# An Antibody Fv Against a GTA-gp10 Family Protein: A Case Study in Interface Chemistry

The target is a GTA-gp10 family protein from Rhodobacterales, and the sequence shown may be one domain of it. Gene transfer agents (GTAs) are phage-like particles that carry fragments of bacterial DNA between cells.

Target sequence: MANKVRGEISAKFDGKEMKLVLSTNSICDLEEKTGLGIQDFLDRFRDTSKLNMSDTRLMFWALMLEDCEDATIKDAGRLIDQLKGREHSIMTEAVLAAFPDAEGEPGK

The site combines helices and loops. Helical Thr92, Val95 and Leu96 offer a largely nonpolar patch. Around it lie basic residues (Lys4, Arg46, Lys84, Arg86, Lys108), acidic ones (Glu87, Glu93, Glu103, Glu105) and the aromatic His88. A binder therefore meets both greasy and charged ground.

The binder is an antibody Fv, with one heavy and one light variable domain. Its residues are numbered sequentially along each chain, not by an antibody scheme.

Starting sequence: VH: QVQLVESGGGLVQPGGSLRLSCAASGLTGRPGDQNWVRQAPGKGLEWVSVISPLGFISYADSVKGRFTISRHNSKNTLYLEMNSLRPEDTAVYYCARGELGSYYYMAVWGQGTTVTVSS VL: DIQLTQSPSSLSASVGDRVTITCQASQDIGEFINWYQQKPGKAPKLLIYDTDNLYTGVPSRFSASGSGTDFTFTISSLQPEDIATYYCQHVSSHGGIWYTFGGGTKVEIK

Here is the predicted structure of the unmutated complex.
Amino acid sequence: MANKVRGEISAKFDGKEMKLVLSTNSICDLEEKTGLGIQDFLDRFRDTSKLNMSDTRLMFWALMLEDCEDATIKDAGRLIDQLKGREHSIMTEAVLAAFPDAEGEPGK
Amino acid sequence: QVQLVESGGGLVQPGGSLRLSCAASGLTGRPGDQNWVRQAPGKGLEWVSVISPLGFISYADSVKGRFTISRHNSKNTLYLEMNSLRPEDTAVYYCARGELGSYYYMAVWGQGTTVTVSS
Amino acid sequence: DIQLTQSPSSLSASVGDRVTITCQASQDIGEFINWYQQKPGKAPKLLIYDTDNLYTGVPSRFSASGSGTDFTFTISSLQPEDIATYYCQHVSSHGGIWYTFGGGTKVEIK
Repeated sequence: MANKVRGEISAKFDGKEMKLVLSTNSICDLEEKTGLGIQDFLDRFRDTSKLNMSDTRLMFWALMLEDCEDATIKDAGRLIDQLKGREHSIMTEAVLAAFPDAEGEPGK
Repeated sequence: QVQLVESGGGLVQPGGSLRLSCAASGLTGRPGDQNWVRQAPGKGLEWVSVISPLGFISYADSVKGRFTISRHNSKNTLYLEMNSLRPEDTAVYYCARGELGSYYYMAVWGQGTTVTVSS
Repeated sequence: DIQLTQSPSSLSASVGDRVTITCQASQDIGEFINWYQQKPGKAPKLLIYDTDNLYTGVPSRFSASGSGTDFTFTISSLQPEDIATYYCQHVSSHGGIWYTFGGGTKVEIK
């Protein structure tokens, strides 16, 4: 469940609170992993029909790094499974906390 | 206090089209998921479609391919374009959204607009 | 797809009675269920979010609990203004964003 404390999002992972944040370092790690600038990566979430789970998993991997430097892509997948369908909402909150202007219109 | 007002409902024949609008006022900050929910006469609530803050869109299977959700962020307006309408689309259509910072419940609802599809 | 089954579909009770409504999910949804009230002729109103959190301004006679697949909504002392249909609701974002409502429970006063 996302933490409602201002400026911080968290969720339980394996029974422990996991801080979920995009920092400068985690953004750089995400850019290196994907080969894309962060804005180009964020644009990939504007699919009009369904979420891309591979990109969602990469986003959660980056979100975990501040609290778990050694988090793997597979760890992010397990976190998503434990979110029980809340992953899009939590990802959206975390992205908008880091990039308030990322909100977009479909087909624009 | 956020207010939502739907419009564009009416009587239409099967196969026809309508465009619903949902105007929002009183907004401060960014909305959560924006939804259309319908209720046929004497029936329960049925979710129709969502557009998320990042622009992700989803539809119920019953309307996929016939309905299109969209929004105009600077006008604070949500739309539902309905094509190839069927009698089973007859319902009151509500727009509903989460509040600021919440994306997983529908805290704010409009009063609804009625769509009647009849031969 | 996740399905929500509410029980009962309708009930009648006296003012002051304790009323209990159940909602069963087709799979484990953790604690992620919400409850809405819809009075006749009105739009729905959020009462409870994420299993047991009372939304702002909701009277304390409303409560809920549960986890996994089995959830319960309770009115501790039924009031005349509680005549309404009550819905449970879940959102899932696995493979797409999916809002699902239960079938509703109509509550009437004897």

Everything reported here, structures and binding outcomes alike, is calculated by models; nothing has been measured. Each variant is compared with the parent sequence, meaning the best predicted design up to that point.

## 1. Heavy F56Q + light G96R

Heavy Phe56, in CDR-H2, packs against the target's Ser49, Lys50, Leu51 and His88. Light Gly96, in CDR-L3, has no steady target contact. The first swap replaces an aromatic ring with a polar amide; the second adds a long, positive side chain.

The modelled interface improves, and both swaps carry forward. Gln56 now packs on Phe45, while light Arg96 only grazes Leu51. Elsewhere, heavy Asp33 gains a hydrogen bond to His88. A polar side chain may suit this mixed surface better than Phe, but the two swaps are not separated.

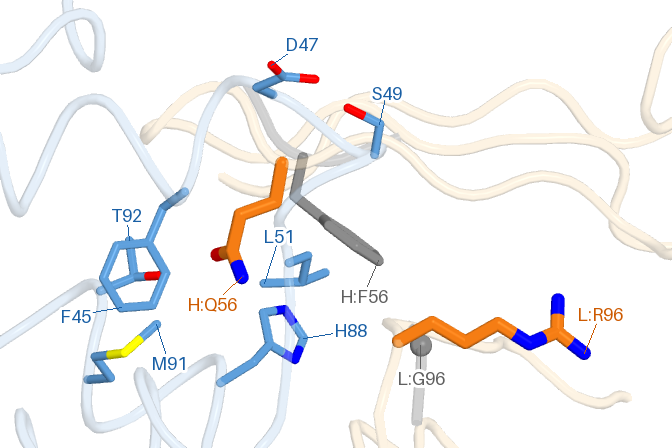
Heavy F56Q and light G96R, with the old side chains in gray, the new ones in orange, and target residues including Phe45, Leu51 and His88 in blue. In every panel, a dashed line is a polar contact in that particular model; the text goes by what most predictions agree on, which may be fewer bonds.

## 2. Heavy P53N + light Y99L

Heavy Pro53, in CDR-H2, packs on the target's Thr92 and Leu96. Light Tyr99, in CDR-L3, lightly touches His88. Asn is more polar than Pro, and Leu gives up Tyr's ring and hydroxyl.

This variant is predicted to destabilize the complex severely, so the parent sequence stands. The model offers no placement reliable enough for new contacts to be read. Polar Asn may be a poor substitute beside Leu96, though the light-chain swap could share the blame.

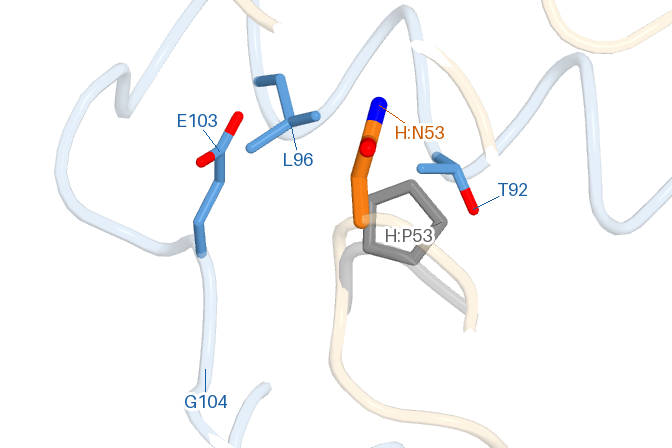
Heavy P53N, shown with target residues Thr92, Leu96, Glu103 and Gly104.

## 3. Heavy Y103P + heavy Y104D

Both tyrosines sit in CDR-H3. Tyr103 packs on the target's Glu93, and Tyr104 on Ser89 and Glu93. The swaps remove two aromatic rings and introduce one negative charge.

The pair is computed to be favorable, and both swaps join the parent sequence. Pro103 packs on Ser89. Asp104 forms a salt bridge with Arg86 and a hydrogen bond to Ser89. In CDR-H2, the backbones of heavy Gly55 and Gln56 gain hydrogen bonds to the target's backbone, at Asp47 and Thr48 and at Phe45 respectively. The likeliest contribution is charge: Asp104 is the opposite of Arg86. The part played by Pro103 remains unknown.

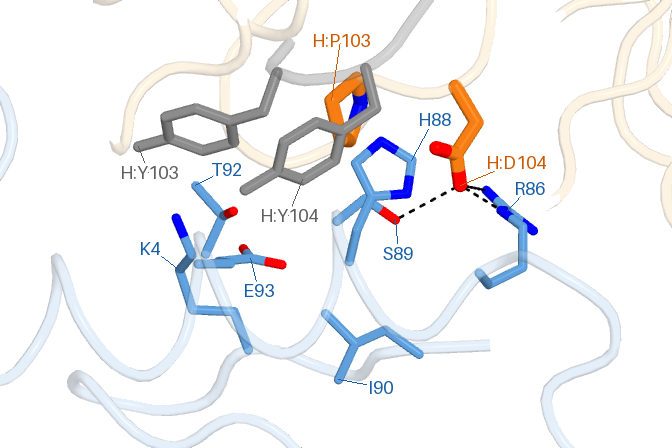
Heavy Y103P and Y104D, shown with target residues including Arg86, Ser89 and Glu93.

## 4. Heavy P53I + heavy G55D

In the parent sequence, heavy Pro53 packs on the target's Thr92 and Glu103, while the backbone of heavy Gly55 bonds to the backbones of Asp47 and Thr48. Ile adds nonpolar bulk at 53; Asp adds a negative charge at 55.

The result is a far poorer predicted binder, and neither swap is kept. Yet Ile53 touches more than Pro53 did: Thr92, Leu96 and Glu103, plus a backbone-to-backbone hydrogen bond with Gly104. Asp55 loses the Gly55 bonds and packs on Gly104. That glycine lies between Glu103 and Glu105, so charge repulsion may contribute, but the contacts do not account for so large a fall.

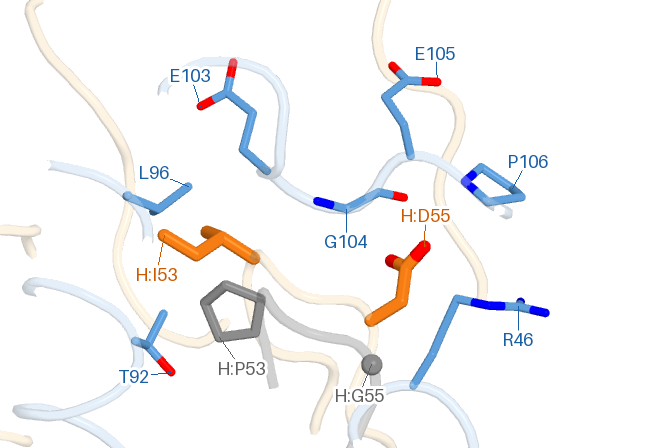
Heavy P53I and G55D, shown with target residues including Thr92, Leu96, Glu103 and Gly104.

## 5. Light D50S + light G95F

Light Asp50, in CDR-L2, forms a salt bridge with the target's Arg86. Light Gly95, in CDR-L3, brushes Leu51 and Met53. One swap removes a charge; the other installs a large aromatic ring.

The modelled interface deteriorates, and the parent sequence is unchanged. Ser50 has no steady target contact, and Phe95 merely brushes the same two residues as Gly95 did. Heavy Arg30 also loses its salt bridge with Glu103. Uncharged Ser cannot replace Asp50's pairing with Arg86, a plausible part of the loss, although G95F is not ruled out.

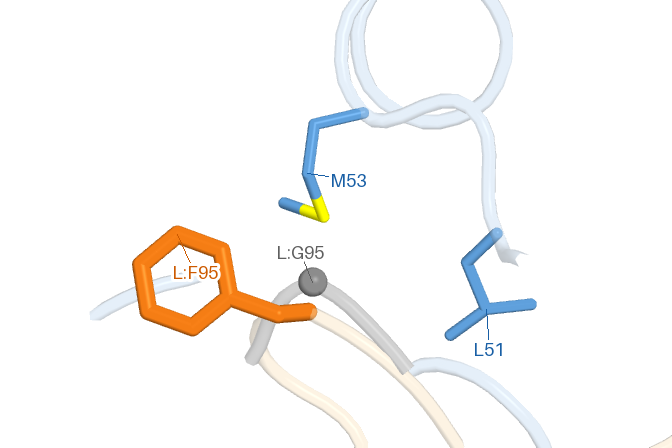
Light G95F, shown with target residues Leu51 and Met53.

## 6. Heavy A107D + light I97P

Heavy Ala107, in CDR-H3, makes no steady contact with the target. Light Ile97, in CDR-L3, packs on His88. The variant adds a negative charge at the first position and exchanges one nonpolar side chain for another at the second.

This is a better predicted binder, and both swaps enter the parent sequence. Asp107 still has no steady target contact, and Pro97 still packs on His88. Heavy Asn73 gains packing on Glu105, but Gly55's backbone bonds to Asp47 and Thr48 disappear. The contacts do not explain the gain, nor do they show which swap matters.

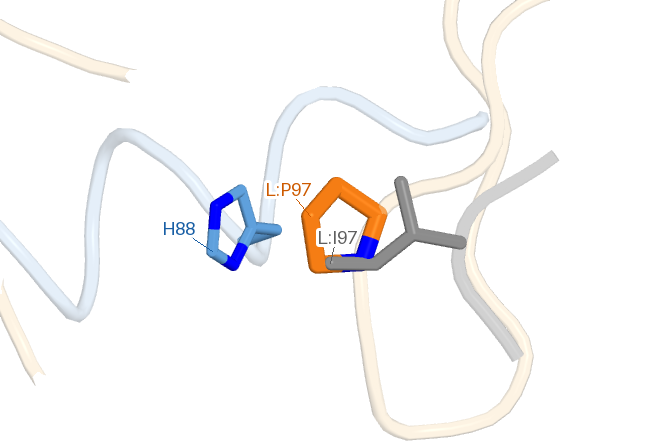
Light I97P, shown with target residue His88.

## 7. Heavy L54T + heavy G55V

Heavy Leu54, in CDR-H2, packs on the target's Thr92, Val95 and Leu96. Its neighbor Gly55 makes slight contact with Phe45 and Arg46. Thr is smaller and more polar than Leu; Val puts a branched side chain where Gly has none.

The variant is computed to be highly unfavorable and is set aside. Its pose is too uncertain to yield contacts. Thr probably fills the nonpolar patch less well than Leu, but added bulk at 55 could matter too.

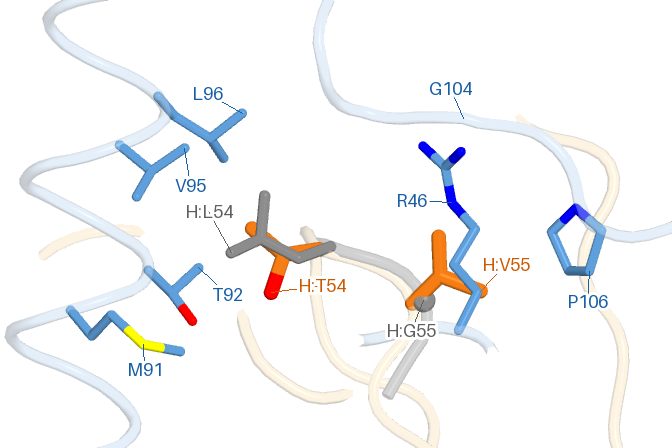
Heavy L54T and G55V, laid onto the earlier design's pose, with target residues including Thr92, Val95 and Leu96.

## 8. Light S92P + light R96K

Both positions are in CDR-L3, and both lie at the edge of contact: Ser92 grazes the target's Gly85, and Arg96 grazes Thr48. Pro removes Ser's hydroxyl, whereas Lys preserves Arg's positive charge.

A large loss is predicted, leaving the parent sequence in place. No trustworthy arrangement emerges from which to read new contacts. Because Arg and Lys are both positive, net charge at 96 cannot explain the result, and the light parent contacts offer little further guidance.

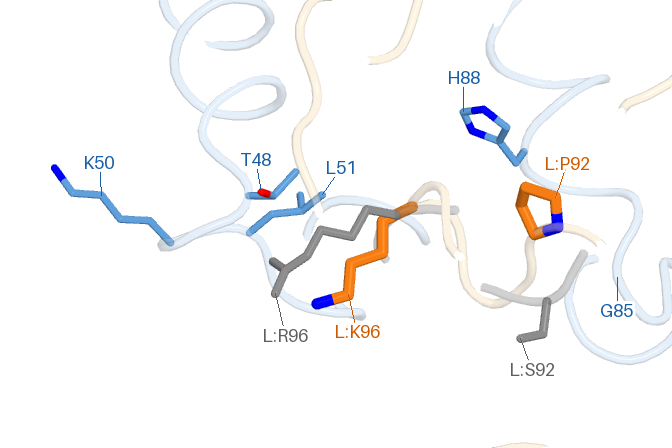
Light S92P and R96K, shown with target residues including Thr48, Leu51, Gly85 and His88.

## 9. Heavy P53H + light H94L

Heavy Pro53 packs on the target's Thr92. Light His94, in CDR-L3, lightly touches Met53. The variant places a polar aromatic ring at heavy 53 and a nonpolar chain at light 94.

The complex is predicted to be strongly destabilized, and both swaps are dropped. The modelled pose is again too doubtful for contact analysis. His is larger and more polar than Pro, which may disturb the packing near Thr92, but the effect of H94L cannot be separated.

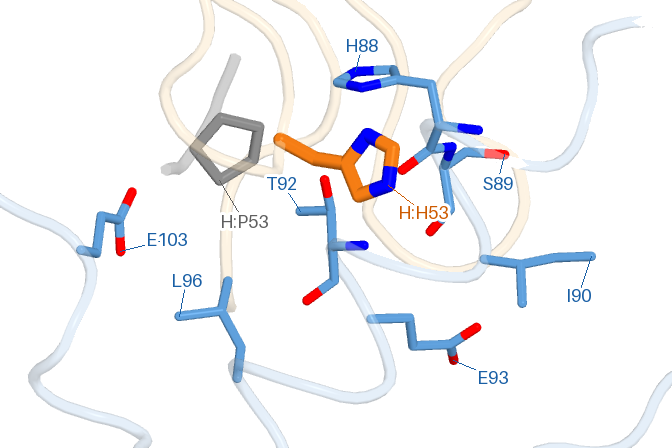
Heavy P53H, laid onto the earlier design's pose, with target residues including His88, Thr92, Leu96 and Glu103.

## 10. Light F32Y + light P97I

Light Phe32, in CDR-L1, packs on the target's Lys84 and Arg86; light Pro97 packs on His88. F32Y adds a hydroxyl to the ring, while P97I restores the starting residue at 97.

The outcome is a poorer predicted binder, so Phe32 and Pro97 remain. Tyr32 still packs on Lys84 and Arg86, and Ile97 on His88. There are even new hydrogen bonds, including one from light Ser93 to the backbone of Gly85. The contacts therefore do not explain the decline.

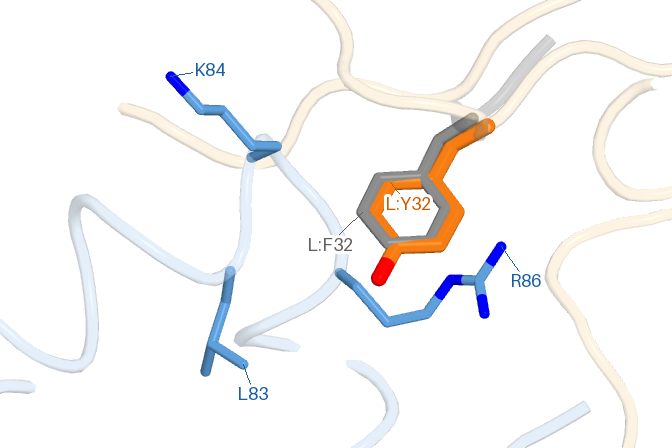
Light F32Y, shown with target residues Leu83, Lys84 and Arg86.

## 11. Heavy L54Y + light D50S

Heavy Leu54 packs on the target's Thr92, Val95 and Leu96, and light Asp50 holds its salt bridge with Arg86. Tyr brings a larger, partly polar ring to the first position; Ser removes the charge from the second.

The modelled interface deteriorates sharply, and the parent sequence is retained. No dependable new contacts can be described. Tyr's size and hydroxyl may suit the nonpolar patch poorly, while Ser cannot maintain the ionic pairing; the shares of the two swaps are unknown.

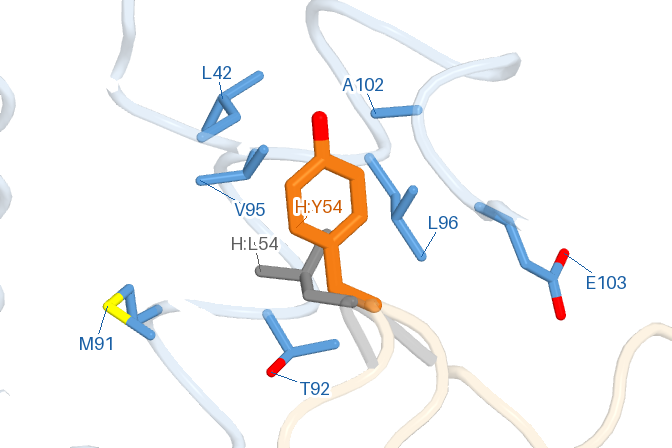
Heavy L54Y, laid onto the earlier design's pose, with target residues including Thr92, Val95, Leu96 and Glu103.

## 12. Heavy I57F + light R96F

Heavy Ile57, in CDR-H2, and light Arg96 both graze the target's Thr48. The variant puts a Phe at each position, adding a ring at 57 and replacing a positive charge at 96.

It is computed to be unfavorable, and neither Phe is adopted. Phe57 has no steady target contact, whereas Phe96 now packs on Thr48. The extra packing evidently does not compensate in the model. Phe57's bulk may be hard to accommodate, but the separate effects are unresolved.

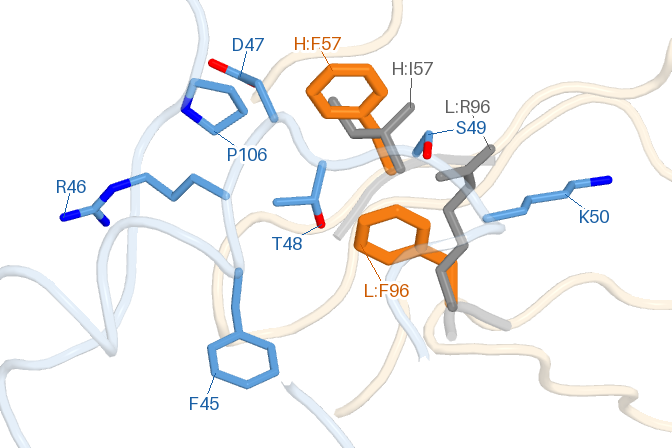
Heavy I57F and light R96F, shown with target residues including Phe45, Arg46 and Thr48.

## 13. Heavy L54Q + heavy D104R

Heavy Leu54 packs on the target's Thr92, Val95 and Leu96. Heavy Asp104 forms a salt bridge with Arg86 and a hydrogen bond to Ser89. Gln brings polarity to the nonpolar patch, and Arg reverses the charge at 104.

The variant is predicted to destabilize the complex by a wide margin and goes no further. Its new contacts cannot be assigned with confidence. Arg104 would put like charge near Arg86, and Gln54 would suit the greasy patch less well than Leu; either could contribute.

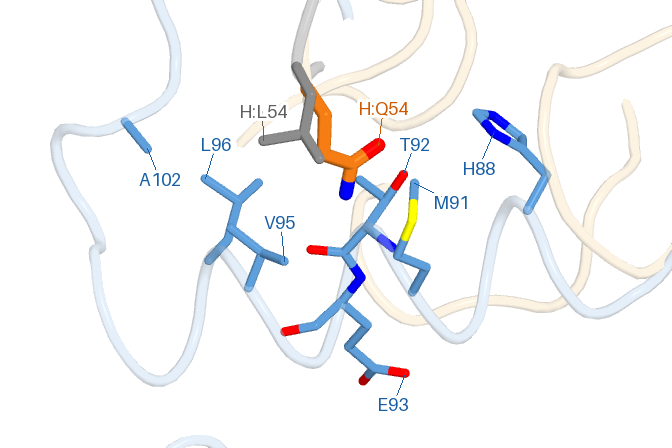
Heavy L54Q, laid onto the earlier design's pose, with target residues including Thr92, Val95 and Leu96.

## 14. Heavy P53K + heavy G101A

Heavy Pro53 packs on the target's Thr92, and heavy Gly101, in CDR-H3, brushes Lys4 and Glu93. Lys is long and positively charged; Ala adds only a methyl group.

This proves a much poorer predicted binder, and the parent sequence holds. The computed pose is not secure enough to show where either new side chain settles. Lys's length and charge may not suit the position beside Thr92, though G101A is untested alone.

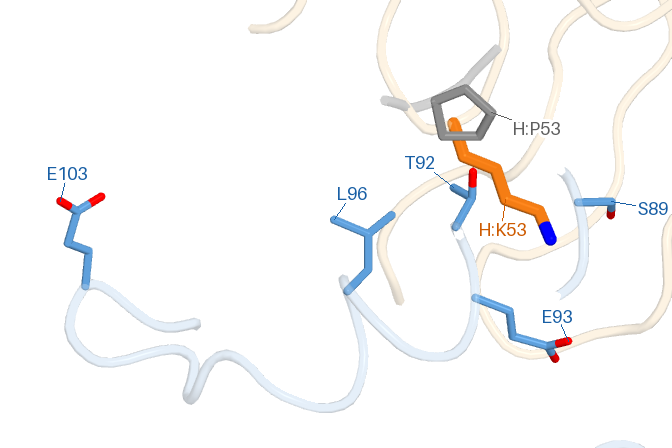
Heavy P53K, shown with target residues including Ser89, Thr92, Glu93 and Glu103.

## 15. Heavy I57M + light G30S

Heavy Ile57 grazes the target's Thr48, and light Gly30, in CDR-L1, grazes Lys84. Met is a more flexible nonpolar residue than Ile, and Ser gives position 30 a small polar side chain.

The modelled interface deteriorates, so both original residues stay. Met57 brushes Arg46 and Thr48, and Ser30 packs on Lys84. Heavy Asn73 and light Ser93 also gain hydrogen bonds, to the backbone of Glu103 and to Glu87 respectively. More contacts accompany a worse prediction, and they do not explain it.

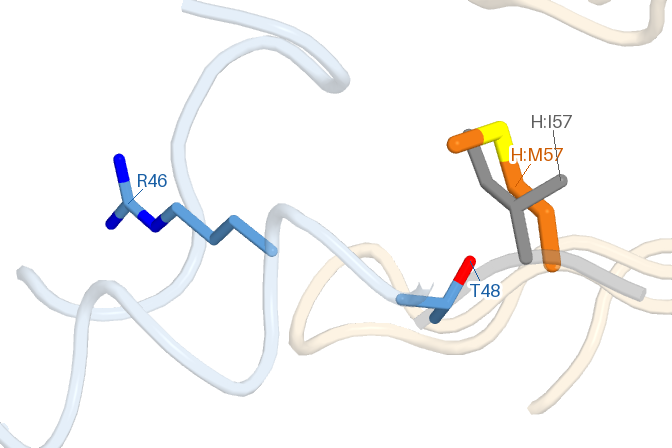
Heavy I57M, shown with target residues Arg46 and Thr48.

## The resulting design

The best predicted design is the parent sequence established by variant 6. It carries heavy F56Q, Y103P, Y104D and A107D, with light G96R and I97P, and is predicted to be a far better binder than the starting sequence.

Final sequence: VH: QVQLVESGGGLVQPGGSLRLSCAASGLTGRPGDQNWVRQAPGKGLEWVSVISPLGQISYADSVKGRFTISRHNSKNTLYLEMNSLRPEDTAVYYCARGELGSPDYMDVWGQGTTVTVSS VL: DIQLTQSPSSLSASVGDRVTITCQASQDIGEFINWYQQKPGKAPKLLIYDTDNLYTGVPSRFSASGSGTDFTFTISSLQPEDIATYYCQHVSSHGRPWYTFGGGTKVEIK

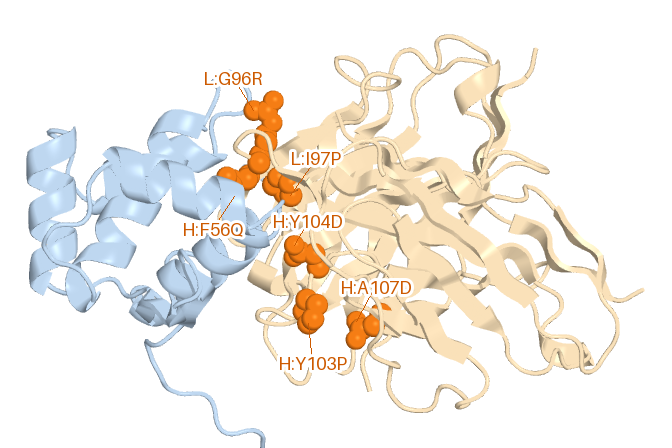
The whole final complex, with the target in pale blue, the binder in pale orange, and the side chains that differ from the start as orange spheres.

## What this target wants from a binder

The predictions favor a nonpolar anchor in CDR-H2. Heavy Leu54 covers Thr92, Val95 and Leu96, and replacement by Thr, Tyr or Gln accompanies a large predicted loss each time. Heavy Pro53, beside Thr92, also looks worth keeping: Asn, Ile, His and Lys all coincide with steep declines. Every one of these variants carries a second swap, so the pattern is suggestive, not proof. Gly55 is best left small, with the same reservation.

Around that anchor, the models favor acidic side chains facing Arg86. Heavy Asp104 and light Asp50 both pair with it, and variants that remove or reverse either charge fare worse. Light Asp28 similarly pairs with Lys84, while light Phe32 packs on both basic residues. On the acidic side of the site, heavy Arg30 pairs with Glu103, and heavy His72 and Asn73 bond to Glu105.

Some preferences are clearer than their causes. Heavy Gln56 and light Arg96 arrive together in a favorable variant; Lys or Phe at light 96 accompanies a loss. Light Pro97 appears in a gain, and its return to Ile in a loss, although His88 is contacted either way. Heavy Ile57 is best retained over Phe or Met.

The predictions advise against polar replacements at heavy 54, positive charge facing Arg86, and bulk added merely to gain contacts. Several variants touch more of the target yet score as poorer predicted binders, so a contact tally alone is a weak guide here.